Recognition of an acidic helical surface by a nanobody

A protein surface that mixes carboxylates with nonpolar side chains and exposed backbone poses a chemical problem: a partner must cover the nonpolar parts while compensating any polar group it takes out of water. The nucleoid-associated protein FD146_2238, from Chloroflexota, presented such a site to a series of nanobody variants. All structures and binding effects described here were inferred by computation rather than observed.

Target sequence: MAKGFNRPAGGGQGGMMQQLQRLQQQMAEGQEKLAQETVTATAGGGAVKVTMTGDQKCQSVTIDPALLKDADAEMLQDLVLAAVNLALDQSRELQEKVMGPLAGGLPF

Starting nanobody: EVQLVESGGGLVQPGGSLTLSCAASGFTFSDYDMAWYRQAPGKKRELVAFISPDGDARYMKSVKGRFTISRDNAKNSVYLQMNSLRAEDTAVYYCAAENFNTGEDYWGQGTLVTVSS

In silico complex, binder last:
């Protein structure tokens, strides 16, 4: 019936606290990884690029100068909107990839 | 198997007209923005025009007033009517489908338009 045979180390309560501390450290490490890793979304065949961290901080927006010369405001707005929304979606996917295993098994 | 097949390219004199067509299959056409791009020799591929699923069209200034993009969602087709053609419009023209909710895009093989006297 009992796994690991009846040999609790450290009084049992210290073992639970060590497990909670490891989970907290793993989540902190995951959050630091998300702040450093990036995704890049594009629109308009690469004419607009948005680079965003896994915790959804925008690091850069690049726009092809040829687009700026030849696009009107409405076209530029549509392409920027598309690239930003794609970057947000990709950042959310990165969050799930990094943090999903740590939150695994939680039904809510 | 997604396919985008362009047609209607050819040789035309300056001031002339052409209609490009693109037939799409293998995806839900009405979910995608449709676009035309072109690539002149030695240059980067550049956007020409795009049209939303609802029919809202946008044009680059270099073609605005001369080109018209349209789509027929019942026929899964997009068109580019090109009028008042100029030598600088010479390029391979590509049809593209872009879904800005998923980031998926698809590209055709291109059709050559040559504007020369």
């Amino acid at each position: 019936m009992a796994k690991g045979f009846n040999r609790p180390a450290g009084g049992g309560q210290g073992g639970m606290m060590q497990q909670l501390q490891r989970l907290q450290q793993q989540m902190a490490e995951g959050q630091e990884k998300l702040a450093q890793e990036t995704v890049t979304a594009t629109a308009g065949g690469g004419a607009v690029k948005v680079t965003m961290t896994g915790d959804q901080k925008c690091q850069s927006v690049t726009i092809d100068p040829a687009l700026l010369k030849d696009a009107d405001a409405e076209m530029l707005q549509d392409l920027v909107l598309a690239a930003v929304n794609l970057a947000l979606d990709q950042s959310r996917e990165l969050q799930e990839k990094v943090m999903g295993p740590l939150a695994g098994g939680l039904p809510f | 198997e997604v396919q985008l097949v362009e047609s209607g390219g050819g040789l035309v004199q300056p001031g002339g007209s052409l209609t490009l067509s693109c037939a799409a299959s293998g995806f839900t056409f009405s979910d995608y923005d449709m676009a035309w791009y072109r690539q002149a020799p030695g240059k980067k591929r550049e956007l020409v025009a795009f049209i939303s699923p609802d029919g809202d069209a946008r044009y680059m200034k270099s073609v605005k007033g001369r080109f018209t993009i349209s789509r027929d969602n019942a026929k899964n087709s997009v068109y580019l009517q090109m009028n008042s053609l100029r030598a600088e419009d010479t390029a391979v023209y590509y049809c593209a489908a872009e879904n800005f909710n998923t980031g998926e895009d698809y590209w055709g093989q291109g059709t050559l338009v040559t504007v020369s006297s």

Residues are numbered sequentially along each chain, without an antibody numbering scheme. In the starting design, binder L47, F50, R58 and M60 surrounded target M75, and R58 formed a salt bridge with target D78. Binder residues 60 to 64 met the target around D70 and D72, binder Y37 and W107 lay against the loop bearing target G45, and F100 in CDR3 rested on target A82.

Round 1. Y59N with E98L in the binder was expected to lower affinity for the target sharply. Y59 in CDR2 had only grazed target M75, as E98 in CDR3 had grazed target G44 and G45. The variant could not be placed reliably on the target, and such faint contacts did not explain so large a loss. The starting design was kept.

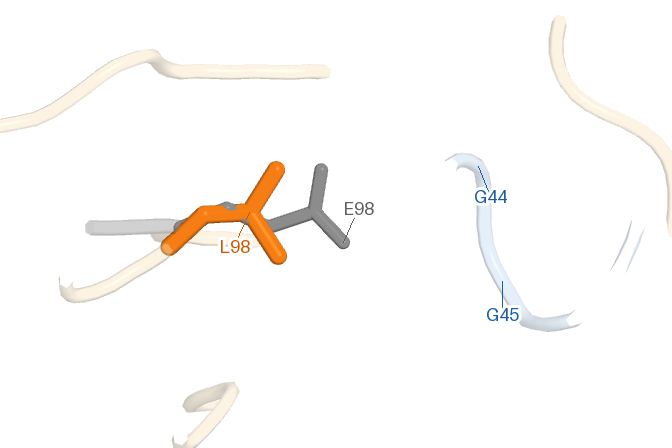
E98L, laid onto the earlier design's pose near target G44 and G45, with the old side chain in gray, the new one in orange and target residues in blue. The close-ups each come from a single predicted structure, whose polar contacts are dashed; a bond that most other predictions lack is treated as absent in the text.

Round 2. The variant with N101R and G103E behaved in the predictions as a severely compromised binder and was set aside. Both CDR3 residues had lightly touched target L86, and N101 had also brushed D89. No dependable pose emerged. Larger, charged side chains may have fitted poorly beside this helix, although neither mutation could be blamed individually.

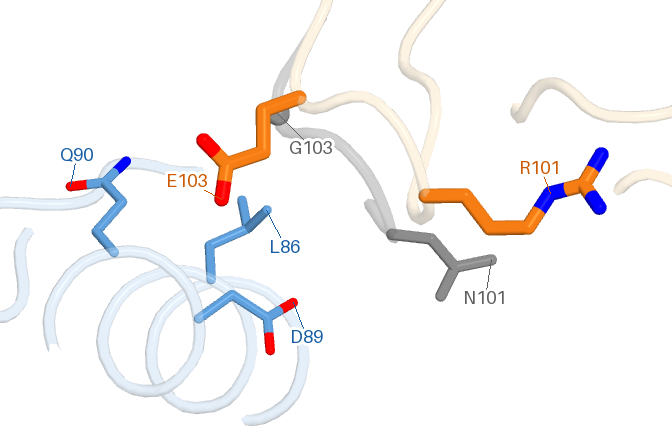
N101R and G103E, laid onto the earlier design's pose beside target L86, D89 and Q90.

Round 3. Predicted affinity following Y59D and N99P turned out far lower, so the starting design remained the best so far. Binder Y59 and N99 had made marginal contact with target M75 and L86, respectively, and the new contacts were uncertain. Removing an aromatic ring from CDR2 or constraining CDR3 with proline might have disturbed neighboring residues that engaged the target more closely.

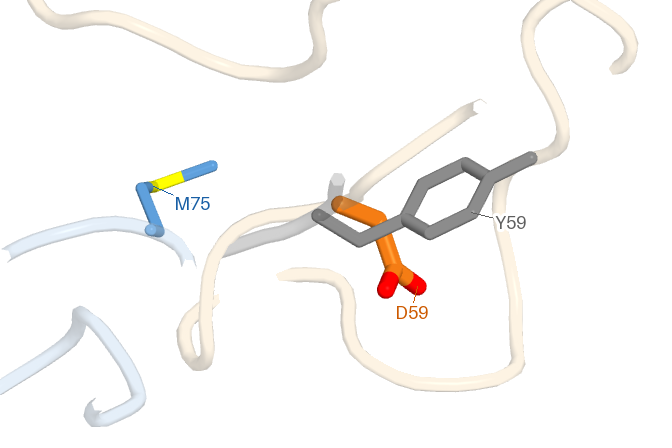
Y59D, laid onto the earlier design's pose beside target M75.

Round 4. F50V with F100L was expected to lower affinity, and neither was retained. Binder F50 had packed against target M75 and D78, and F100 against A82. The variant had no trustworthy pose. Since both replacements were still nonpolar, the result suggested that ring size or shape mattered at one or both positions.

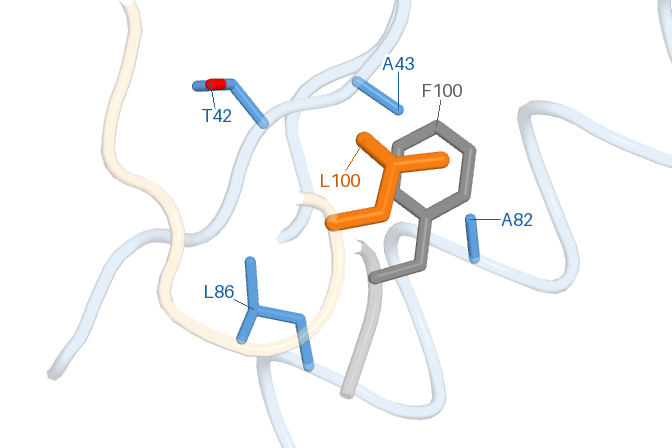
F100L with target T42, A43, A82 and L86.

Round 5. Variant D105Q was modelled as a compromised binder and was dropped. D105 in CDR3 had held no persistent contact with the target, and the glutamine variant could not be positioned with confidence. The contacts offered no explanation, though an indirect effect on the loop was possible.

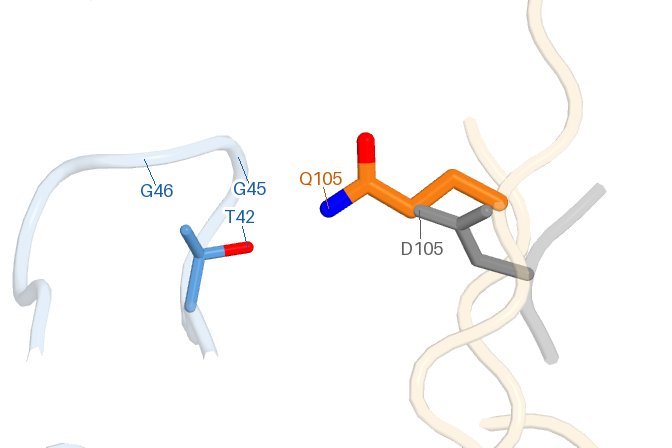
D105Q with target T42, G45 and G46.

Round 6. Computed affinity following F50Y turned out higher. The binder's phenylalanine had packed against target M75 and D78; tyrosine kept the M75 contact and formed a hydrogen bond to D78. A ring tipped with a hydroxyl appeared well suited to a spot where a methionine adjoined a carboxylate, since it offered each a fitting partner. This variant became the best design so far.

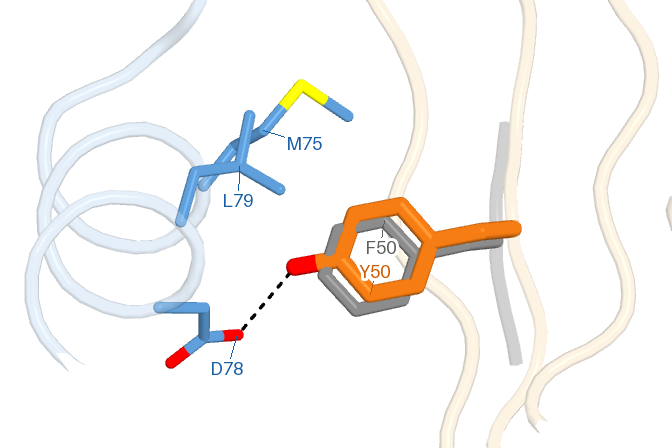
F50Y with target M75, D78 and L79.

Round 7. Y50L with E98R was expected to lower affinity greatly relative to the F50Y design, which was kept. Leucine could not reproduce the hydrogen bond from binder Y50 to target D78, while arginine reversed the charge of a residue that had skimmed target G44 and G45. Either could have contributed, and no reliable pose was available to distinguish them.

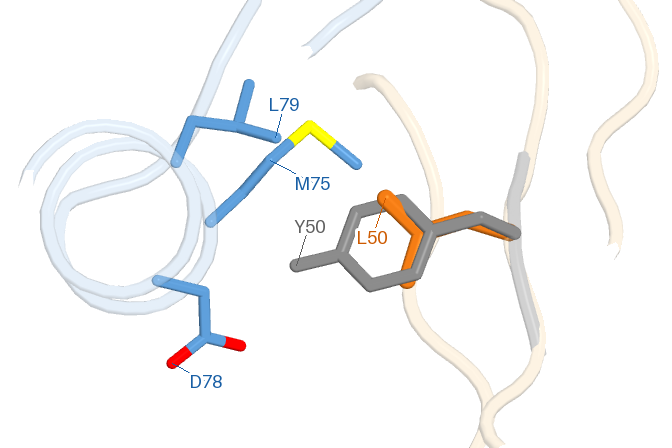
Y50L, laid onto the earlier design's pose beside target M75, D78 and L79.

Round 8. The variant with Y50L and G103W was predicted to be a much poorer binder and was discarded. It again gave up the ring against target M75 and the hydroxyl bonded to D78, this time also placing a bulky indole where glycine had just reached target L86. Its placement was uncertain, so crowding at that helix remained a conjecture.

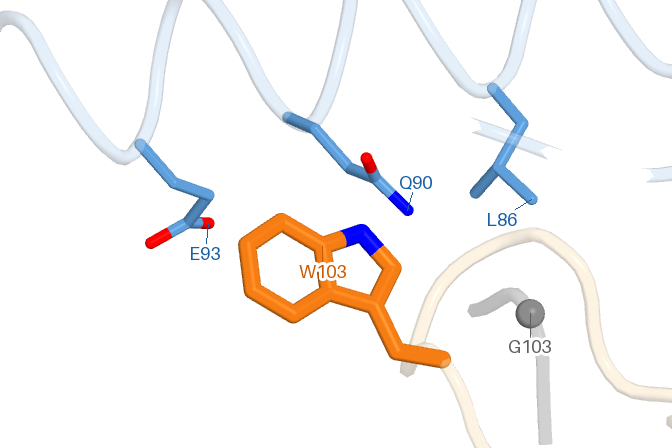
G103W with target L86, Q90 and E93.

Round 9. Predicted affinity following F100S turned out lower. The binder's phenylalanine had packed against target A82, whereas serine only grazed L86. Binder Y50 gained packing against target D78, but this did not make up the difference. The single mutation suggested that position 100 needed enough nonpolar bulk to cover the small alanine, and F100 was retained.

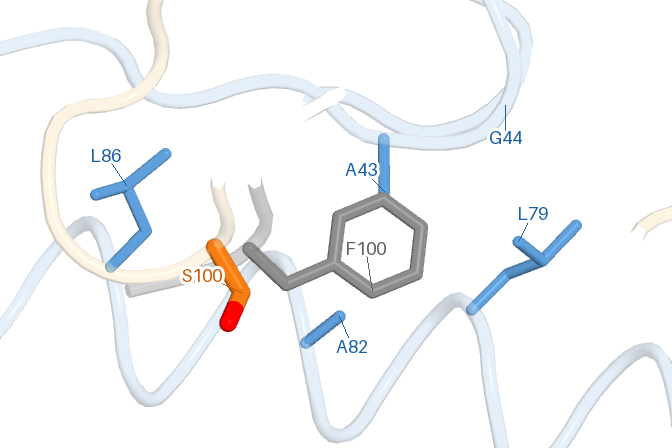
F100S with target A43, G44, L79, A82 and L86.

Round 10. D56R with E98H was expected to raise affinity. Binder D56 had lacked a stable contact, but R56 formed a salt bridge with target D78. H98 made no lasting contact where E98 had brushed target G44 and G45. Elsewhere, binder L47 gained packing against target L79, and Y50 against D78. The salt bridge was a plausible contributor, as was the removal of negative charge facing an acidic target, but the two mutations were not separated. Both joined F50Y in the best design so far.

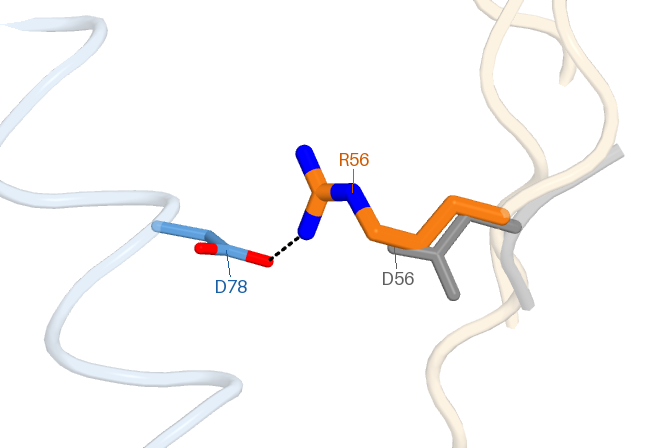
D56R with target D78.

Round 11. The variant with D54S and D105E behaved in the predictions as roughly equivalent to the best design so far and was not adopted. Neither binder position engaged the target steadily before or after mutation. Unlike D105Q, D105E preserved the negative charge, which might explain its tolerance, although D54S complicated the comparison.

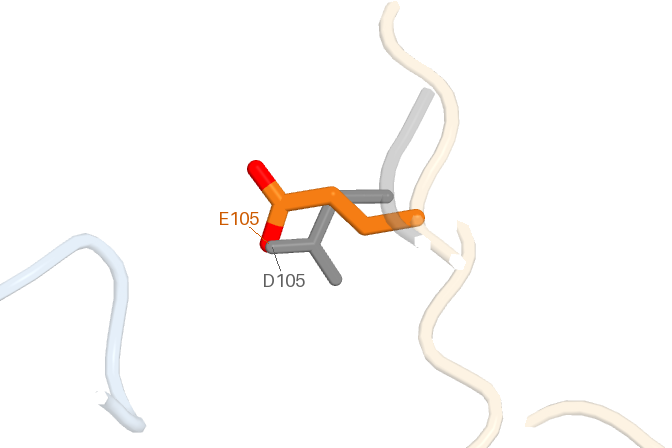
D105E, with no target residue near enough to be drawn.

Round 12. Modelled affinity following R56S and G103S turned out far lower, and both were rejected. Serine at binder position 56 could not maintain the salt bridge to target D78, and serine at 103 added a side chain where glycine had lightly met target L86. The complex was too uncertain to show which mattered more.

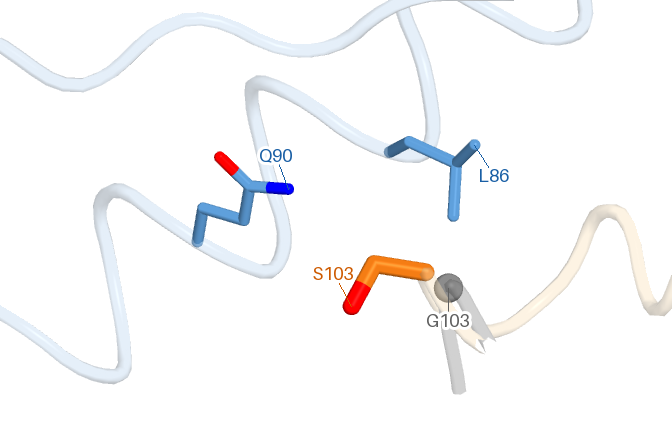
G103S with target L86 and Q90.

Round 13. R58N with F100Y was expected to lower affinity steeply, and the pair was not kept. Binder R58 had lain against target E74 and M75 while pairing with D78, and F100 by now covered target A43, A82 and L86. No convincing pose was obtained. Asparagine lacked the reach and charge of arginine, a plausible cost, but this round alone could not apportion the loss.

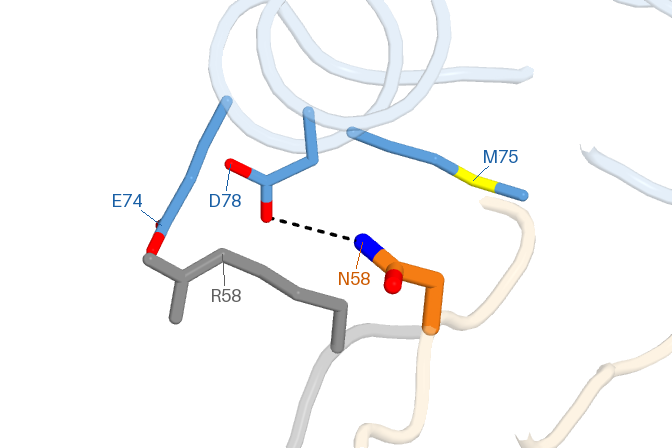
R58N with target E74, M75 and D78.

Round 14. Variant G103E was computed to be a severely compromised binder and was set aside. In place of glycine's slight contact with target L86, the glutamate packed against target Q90 and formed a hydrogen bond to it. However, it also approached the like charge of target E93, and binder L47 lost its packing against target L79. Repulsion may have outweighed the new bond. As variants with uncharged replacements had also fared badly, albeit alongside other mutations, glycine's small size or backbone freedom may have mattered too.

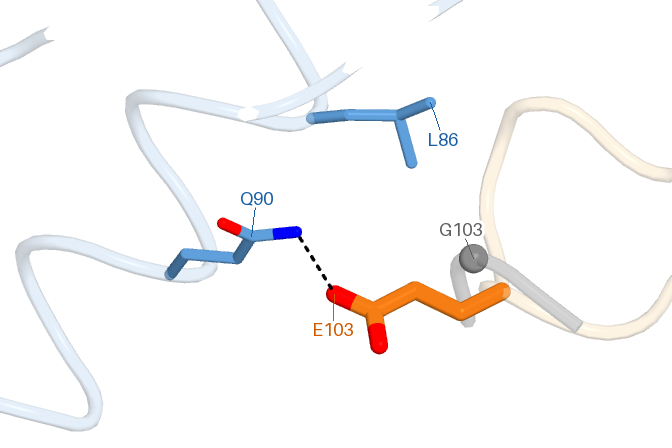
G103E with target L86 and Q90.

Round 15. Predicted affinity following Y50N and G103P turned out much lower, leaving the best design so far unchanged. Binder Y50 had packed against target M75 and D78 and hydrogen-bonded to the latter, while G103 had skirted target L86. The variant's pose was unresolved. Asparagine was probably too short to stand in for tyrosine, and proline may have distorted CDR3.

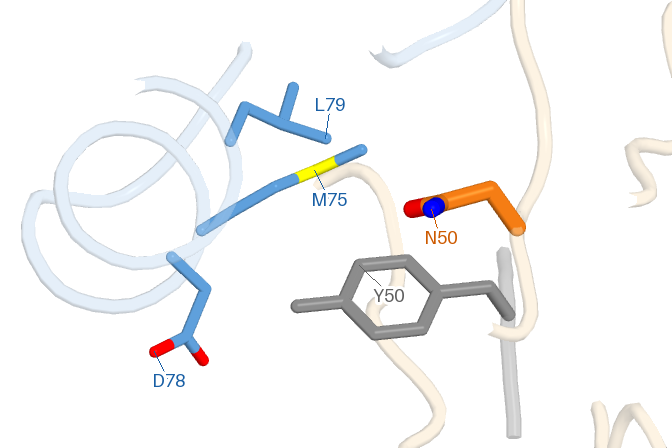
Y50N with target M75, D78 and L79.

Round 16. D31L with F100Y was expected to raise affinity. Binder Y100 preserved the packing against target A43, A82 and L86 and added a hydrogen bond to the backbone of G44. Packing against target L79 passed from binder L47 to Y50. Position 31 in CDR1 had no steady contact in either form, so the new bond was the more visible explanation, though a contribution from D31L could not be excluded. The result also pointed to R58N as the likelier liability in round 13. D31L and F100Y were both carried forward.

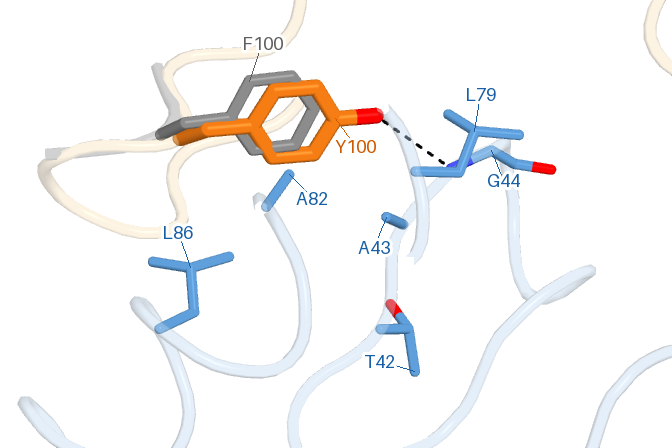
F100Y with target T42, A43, G44, L79, A82 and L86.

Round 17. The variant with Y50R and Y100R was modelled as a weaker binder and was not retained. R50 still packed against target M75 and L79 but lost tyrosine's packing and hydrogen bond with D78. R100 merely brushed target L86 and D89, giving up the nonpolar patch and the bond to G44. Positive charge apparently could not replace well-fitted rings, even on an acidic target.

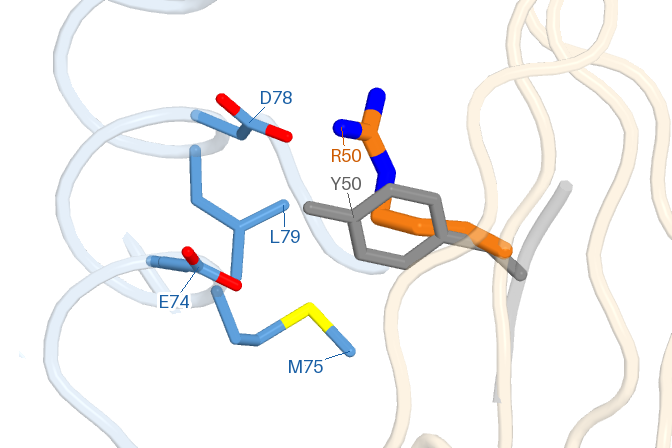
Y50R with target E74, M75, D78 and L79.

Round 18. Computed affinity following Y59G and Y100T turned out far lower, and both were dropped. Binder T100 kept only the packing against target A82, losing A43, L86 and the bond to G44. Position 59 still grazed target M75, but binder R58 lost its packing against target E74, and W107 against G45. Threonine seemed too small for its site, and glycine may have loosened the segment carrying R58.

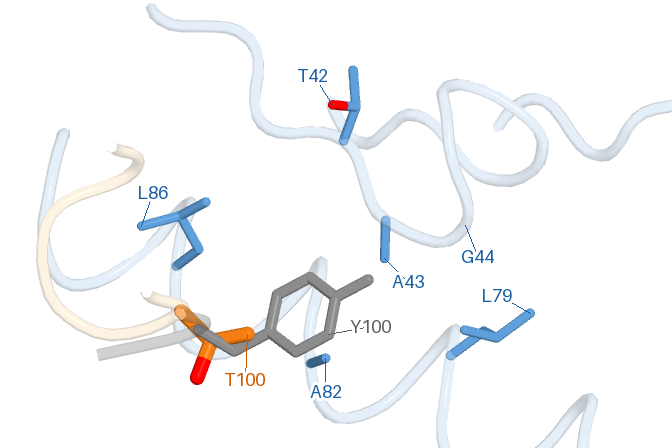
Y100T with target T42, A43, G44, L79, A82 and L86.

Round 19. H98E with Y100Q was expected to lower affinity, and neither was kept. Binder position 98 touched target G45 only faintly as either residue. Q100 packed against target A82 but did not reproduce tyrosine's contacts with A43, L86 and G44. A flexible polar side chain appeared a poor substitute for the ring, though the restored negative charge at 98 may have shared responsibility.

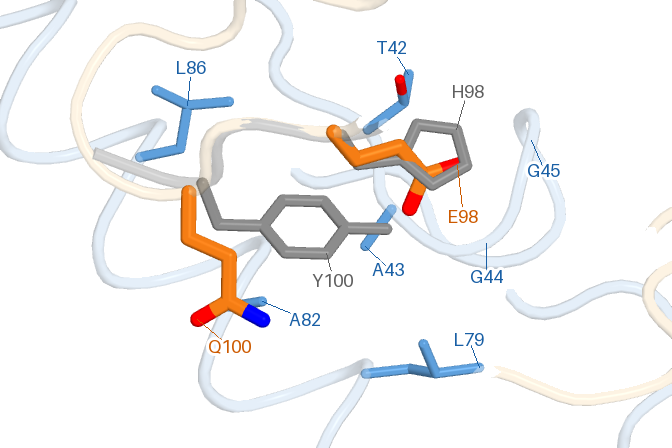
Y100Q and H98E with target T42, A43, G44, G45, L79, A82 and L86.

The best design overall came from round 16 and carried D31L, F50Y, D56R, E98H and F100Y. It was predicted to bind far better than the starting design, with moderate confidence in the modelled interface.

Final nanobody: EVQLVESGGGLVQPGGSLTLSCAASGFTFSLYDMAWYRQAPGKKRELVAYISPDGRARYMKSVKGRFTISRDNAKNSVYLQMNSLRAEDTAVYYCAAHNYNTGEDYWGQGTLVTVSS

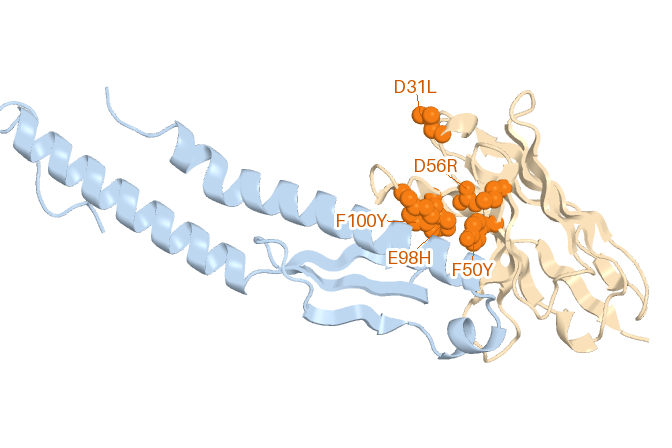
The whole final complex, with the target in pale blue, the binder in pale orange and side chains that differ from the start as orange spheres.

The predictions favored tyrosine at binder positions 50 and 100, where a ring could cover nonpolar surface while a hydroxyl reached a polar partner. Y50 packed against target M75 and L79 and bonded to D78, and Y100 covered target A43, A82 and L86 and bonded to the G44 backbone. They also favored long, positive side chains at binder positions 56 and 58, where both arginines paired with target D78 and R58 also paired with E74. Of the mutations retained, only F50Y was tested alone, and L31 and H98 had no clear contact role.

Unvaried framework residues carried the rest of the modelled interface. Binder Y37 and W107 met the target's glycine loop, L47 and M60 lay against target M75, and K61 and S62 hydrogen-bonded to target D70. Binder K44 and K64 formed salt bridges with target D64 and D72, respectively.

The predictions disfavored nonaromatic residues at binder positions 50 and 100, loss of either arginine, and replacement of G103, most clearly by a glutamate near target E93. More tentatively, they favored keeping Y59 and an acidic residue at 105, although these had little or no contact with the target.